The target is the ribonuclease P protein component from a Nitrospirota bacterium.

Target sequence: MTLTIPKKERIKKTYDYKRAYGEGRRYHGDYIILFALNNNLNYSRVGISVGKKIGGSVKRNRVKRLIREVVRHIWGGIGKERDLVLVVKREAVGIDLKLLWMDIEKVFKKAGLLIK

Starting minibinder sequence: SEEIERRYQAAKEYFAKAAGENGEEAAALFDEVMPIVKEKLEDADWDDGDDIFVDQMRKHRPRINEVFGNPSEEEFEEILNKVGEILFDEQ

Structure prediction before any mutation:
Amino acid sequence: MTLTIPKKERIKKTYDYKRAYGEGRRYHGDYIILFALNNNLNYSRVGISVGKKIGGSVKRNRVKRLIREVVRHIWGGIGKERDLVLVVKREAVGIDLKLLWMDIEKVFKKAGLLIK
Amino acid sequence: SEEIERRYQAAKEYFAKAAGENGEEAAALFDEVMPIVKEKLEDADWDDGDDIFVDQMRKHRPRINEVFGNPSEEEFEEILNKVGEILFDEQ
């Protein structure tokens, strides 16, 4: 059963993405970079960034959907009070869900965000 | 909003041209799909226009096949990538 991420826990504004990039800690995986920044909320938020260098709209759509699926699955076990931005590396183009999932869990673990 | 309308008309023109003799039918399809994209984008928190546009065009694939003469996956993706570029990329 897949958990739904509440709208308030999703990062939308460009300003919030830029703050995470500039002030957050970076955790590198093979396919993903995680930026984690403490926030003043009593909950965490997540954003996903797929740059234009990854490819055209179709390829970016596929990768972003895979990331959303993984995040949706693990979100309930994530620590609080962080703004989290996942940035996709070029190496992620064409990988399957299992490899992406393992990489996302790896960077979240490195960041001390997994509570299991 | 003037820039958004300019991009809309440019993307619609490209889409119609890509359909060749069925250009008017393609333009009509574009006008049917894009209001849905716009409505969903206003409610989106982390989705962007590329995601919603691609999803909606895939949902309308039977109409695309009819209008564009059963384009291959590669041809379909090239059309979507170009339309997405016109609509959503910085120029």

Nothing here rests on measured binding; all structures and outcomes are predictions.

The first candidate, V54Q+E77V+L80N, loses predicted affinity relative to the starting binder, which remains the working design. All three original side chains rest against target V58, and binder V54, on helix 3, also meets target S57 and N61. Polar replacements for valine and leucine may cover V58 less well, but the candidate has no reliable pose in which to check this.

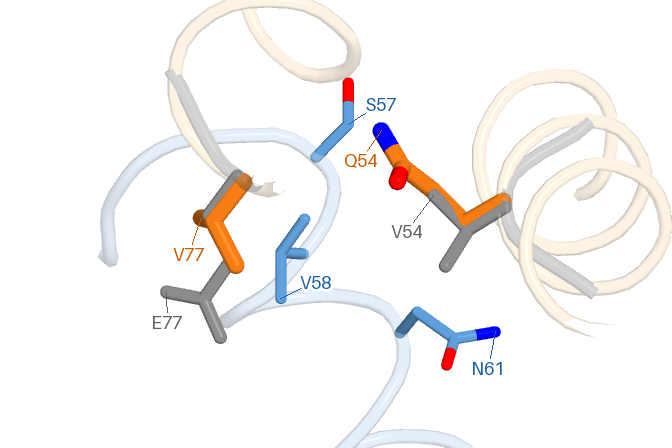
V54Q and E77V, overlaid on the earlier pose near target S57, V58 and N61, with old side chains gray, new ones orange and target residues blue. Each close-up shows one of several predicted models, with close polar atoms joined by dashes; some don't hold up in repeat predictions, and the text doesn't count them.

With N81T introduced, computed affinity falls. Binder N81, on helix 4, lies against target G56 and V58 and hydrogen-bonds to the backbone of S57 and V58. Threonine is shorter and branched, and probably cannot reach that backbone as the amide does.

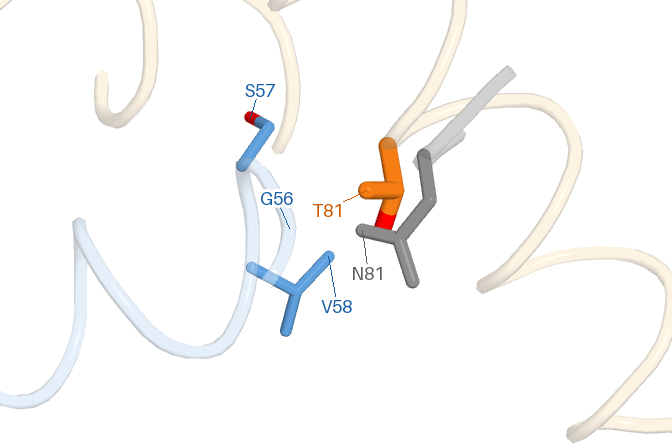
N81T beside target G56, S57 and V58.

Bearing D43E+F88A, the binder is predicted to bind less strongly. Binder D43 forms a salt bridge from its loop to target K7, while binder F88 only grazes target K52. Since the charge is kept, the cost may lie in the longer acid or the missing ring.

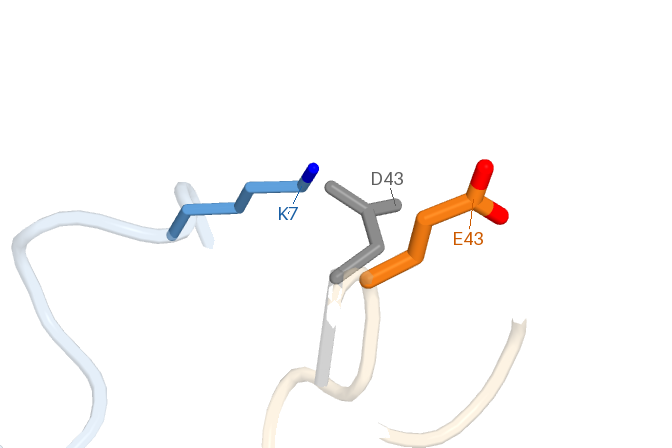
D43E, overlaid on the earlier pose near target K7.

Predicted affinity for D51Q+D55N+E77F stays about the same, and the mutations are not kept. In the working design, D51 and D55 hydrogen-bond to target N61 and pair with target R68 and R65, respectively. The candidate docks differently: Q51 skims target R68 and R72, N55 meets target L3, and F77 lies against target R62, R65, L66 and E69. The tie therefore says little about what the original pose tolerates.

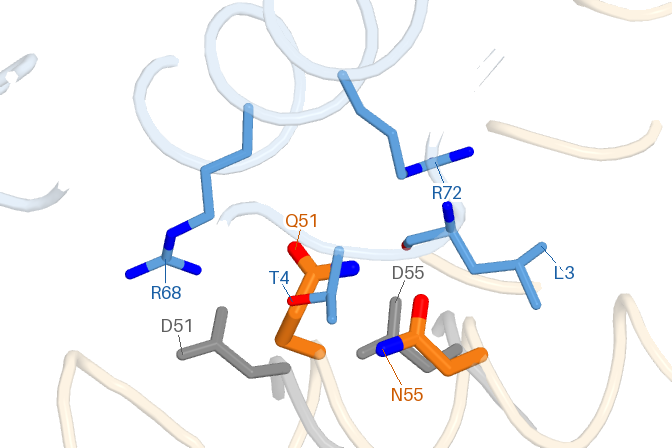
D51Q and D55N near target L3, T4, R68 and R72, with the old binder overlaid on the new pose.

The D51E+E77A candidate loses modelled affinity. Binder D51 engages target N61 through a backbone hydrogen bond and target R68 through its carboxylate, while binder E77 helps cover target V58. Lengthening the first could displace its charge, and trimming the second could expose the valine.

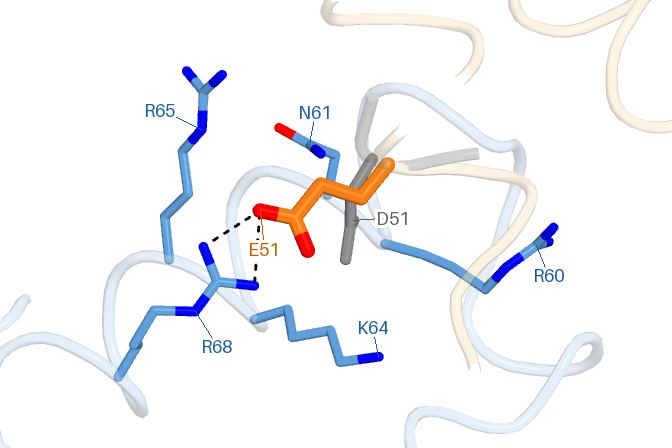
D51E among target R60, N61, K64, R65 and R68.

With D48N+R58K introduced, predicted affinity rises, and this candidate becomes the working design. Binder residue 48 trades its salt bridge to target K64 for a glancing contact, and binder residue 58 shifts its light touch from target V58 to N61. Binder D51 now pairs with target K64 instead of R68, and binder D89 loses its packing against target K52. These contacts do not explain the gain.

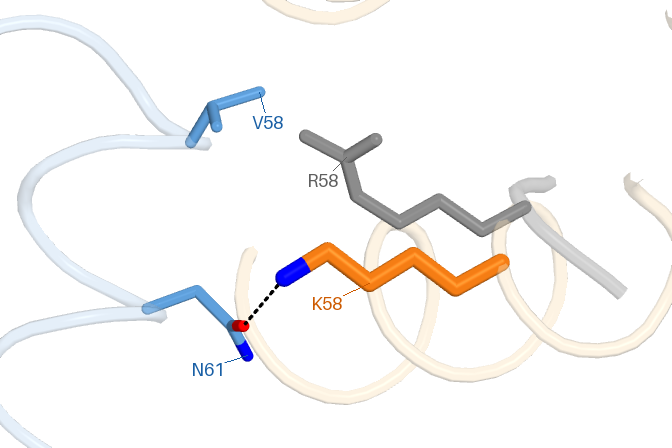
R58K near target V58 and N61.

Bearing D47Y+V54M, the binder is expected to bind far less strongly. The mutations remove the loop carboxylate that pairs with target R68 and lengthen the side chain facing target S57, V58 and N61. No dependable pose emerges, and neither mutation can be blamed individually.

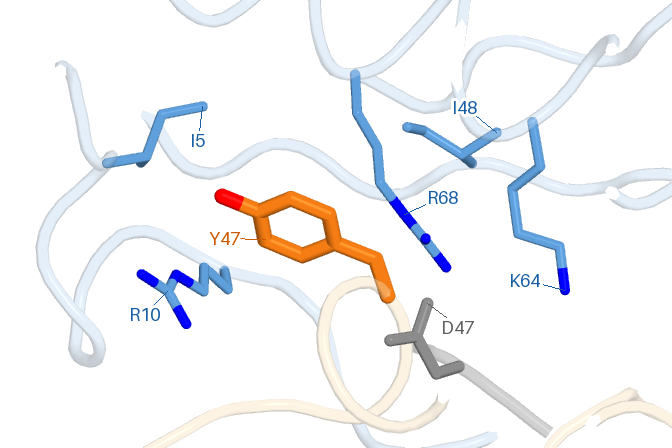
D47Y among target I5, R10, I48, K64 and R68.

Predicted affinity for D43E+D51E goes down sharply. These binder aspartates pair with target K7 and K64, respectively. Both mutations preserve charge, which suggests that the placement of a carboxylate matters even on so basic a surface.

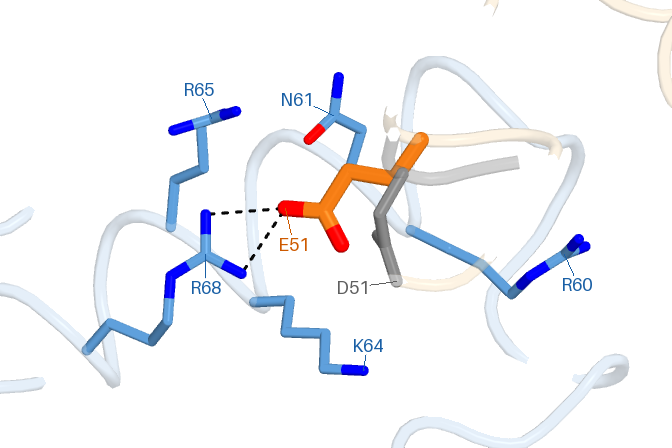
D51E near target R60, N61, K64, R65 and R68.

The A44W+D47W candidate suffers a large loss of computed affinity. Binder A44 only brushes target K12, and binder D47 pairs with target R68. Two more indoles flanking binder W46 may crowd the loop, although no settled pose confirms it.

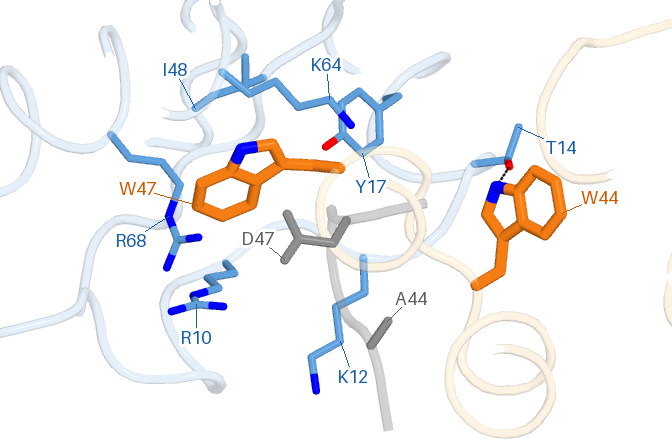
A44W and D47W near target R10, K12, Y17, K64 and R68.

With A44Q+D47W introduced, modelled affinity falls steeply. Offering target K12 a smaller, polar neighbour does not rescue the design. Suspicion falls on the tryptophan that replaces the acid facing target R68, but both candidates also enlarge binder A44.

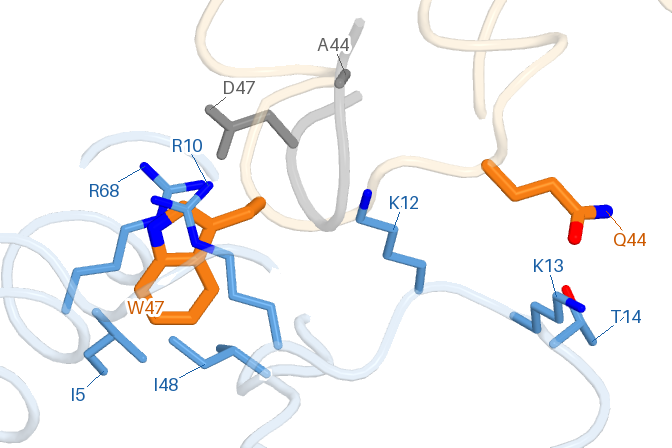
A44Q and D47W near target R10, K12, K13 and R68.

Bearing D51E alone, the binder is predicted to bind less strongly. This isolates the helix 3 position that engages target N61 and K64. One extra methylene is enough to do harm, plausibly because aspartate already holds the charge at a suitable distance.

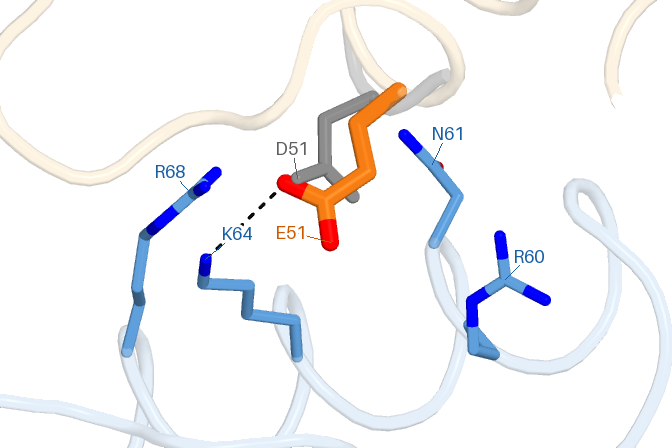
D51E beside target R60, N61, K64 and R68.

Predicted affinity for N48D+V54M+D89E goes far down. The candidate restores an acid near target K64, enlarges the side chain against target V58, and lengthens the acid paired with target K52. Added negative charge is evidently no guarantee of improvement, but without a trustworthy pose the cause stays open.

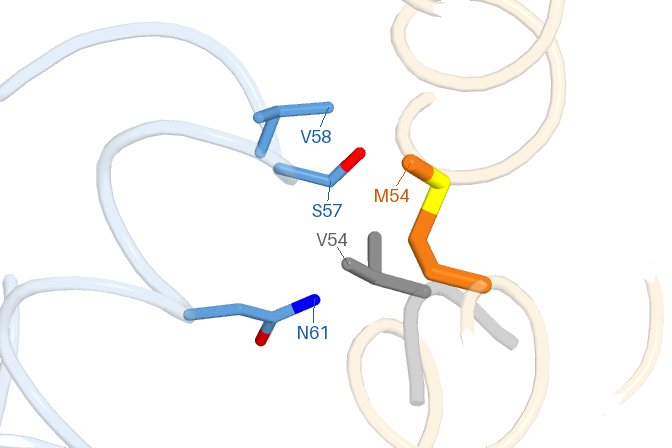
V54M near target S57, V58 and N61.

The Y14L+L41I+D51E candidate loses a great deal of predicted affinity. Binder Y14 and L41 have no lasting contact with the target, while D51E, facing target N61 and K64, is already unfavorable alone. The deeper loss hints that the other mutations act indirectly, perhaps through the binder's fold.

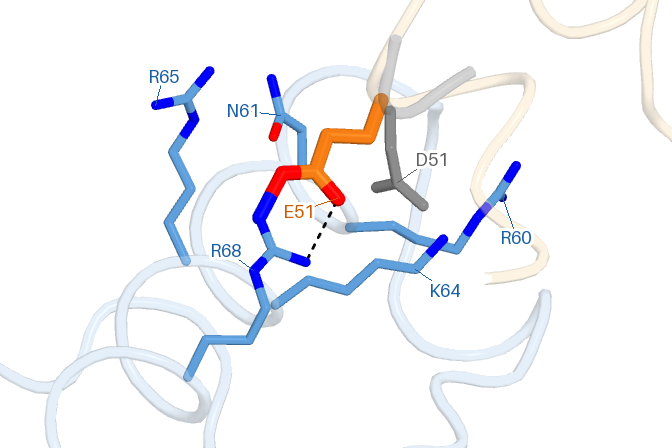
D51E facing target R60, N61, K64, R65 and R68.

With L41P+D45G+V54M introduced, computed affinity rises, and all three mutations join the working design. Binder P41 makes no steady target contact, and M54 covers target S57, V58 and N61 as valine did. Binder residue 45 gives up its packing and salt bridge with target R10 for a backbone hydrogen bond to target K64.

Nearby binder residues adjust. D43 leaves target K7 and settles against K12, W46 moves its backbone hydrogen bond from target K64 to R68, and D51 regains its salt bridge to target R68 while losing its backbone bond to N61. Proline restricts a backbone and glycine frees it, so a reshaped loop is a reasonable inference. Methionine, present in two earlier losses, is at least tolerated here.

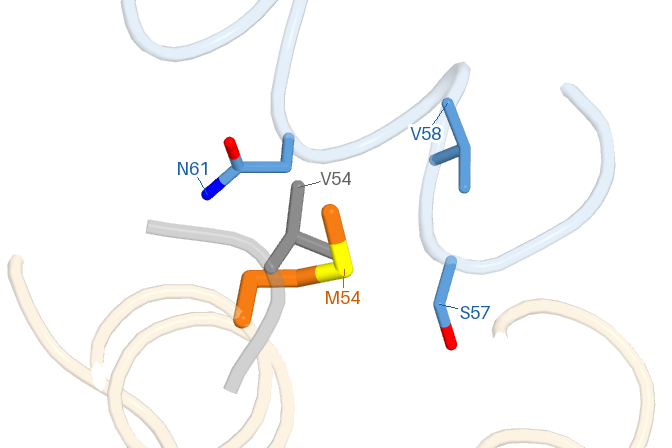
V54M against target S57, V58 and N61.

Bearing D47Y, the binder is predicted to bind far more strongly, and the mutation is carried forward. The salt bridge to target R68 disappears, and the tyrosine only skims target K64 and R68. The new contacts arise beside it: binder A44 settles against target Y17, and binder G45 and W46 form backbone hydrogen bonds to that same residue. Meanwhile, binder D43 and D50 lose their packing against target K12 and S57, respectively, and W46 loses a hydrogen bond to the backbone of target V46.

The tyrosine probably favors a loop conformation that fits against target Y17. Since D47Y+V54M fared badly before P41 and G45 were present, the benefit appears to depend on one or both of them.

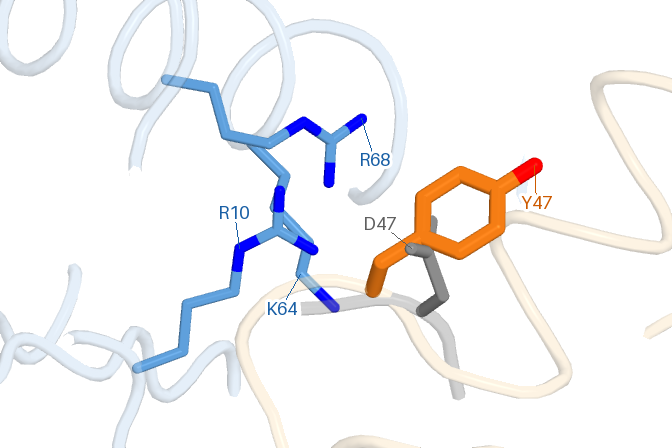
D47Y near target R10, K64 and R68.

Predicted affinity for W46L+N81M drops sharply. Binder W46 nestles among target I5, R10, V46, I48, R68 and V71, a space that leucine would probably underfill. Methionine at binder position 81 has no amide to offer the backbone of target S57 and V58. Either loss could account for the result.

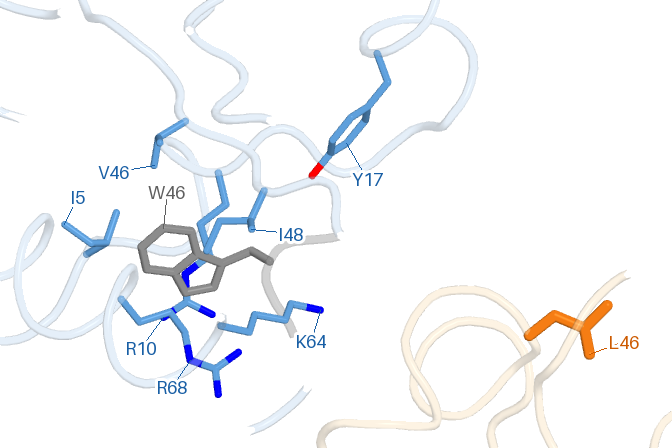
W46L, overlaid on the earlier pose among target I5, R10, Y17, V46, I48 and R68.

The D43E+N81Q candidate loses modelled affinity by a wide margin. Binder D43 now pairs with target R10, and binder N81 still holds the backbone of target S57 and V58. Each mutation keeps the functional group but adds a methylene, again pointing to reach as a likely constraint.

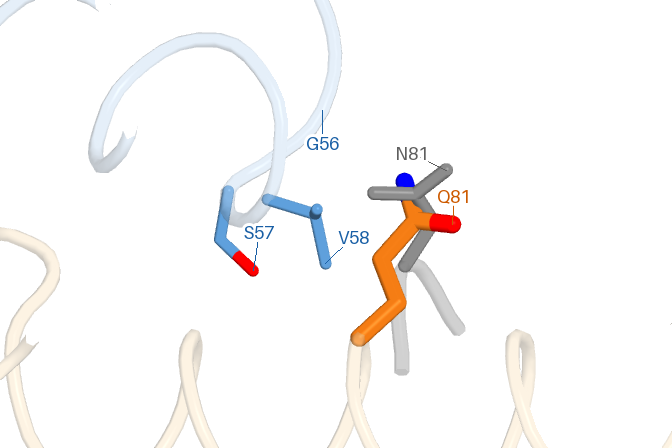
N81Q beside target G56, S57 and V58.

The best design overall carries L41P+D45G+D47Y+D48N+V54M+R58K. It is predicted to bind far more strongly than the starting binder, with a confidently modelled interface.

Final sequence: SEEIERRYQAAKEYFAKAAGENGEEAAALFDEVMPIVKEKPEDAGWYNGDDIFMDQMKKHRPRINEVFGNPSEEEFEEILNKVGEILFDEQ

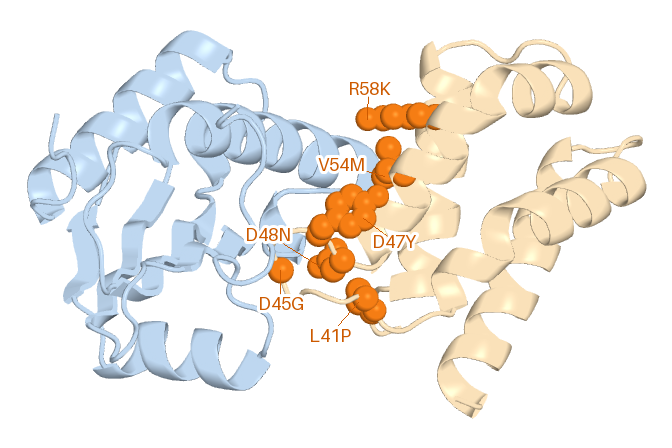
The final complex, with the target pale blue, the binder pale orange and side chains that differ from the start as orange spheres.

The predictions favor a binder that combines nonpolar anchors with carefully placed acids. In the binder's loop, tryptophan at 46 fills the site around target I5, V46, I48 and V71, while the small A44 and G45 approach target Y17. Tyrosine at 47 is favored in the loop that carries P41 and G45. On the binder's helices, a nonpolar residue at 54 joins E77 and L80 around target V58, and asparagine at 81 bonds to the adjacent target backbone.

The binder's acids meet the target's basic residues: E42 pairs with K7, D43 with R10, D50 with R60, D51 with K64 and R68, D55 with R65, and D89 with K52 and R60. Binder N48 and K58 add hydrogen bonds to target K64 and N61, respectively.

The clearest things to avoid are glutamate at binder position 51 and threonine at 81, each unfavorable alone. Combined mutations also argue, less directly, against lengthening D43 or N81, shrinking W46, placing polar residues at 54 and 80, and pairing tryptophan at 47 with a larger residue at 44.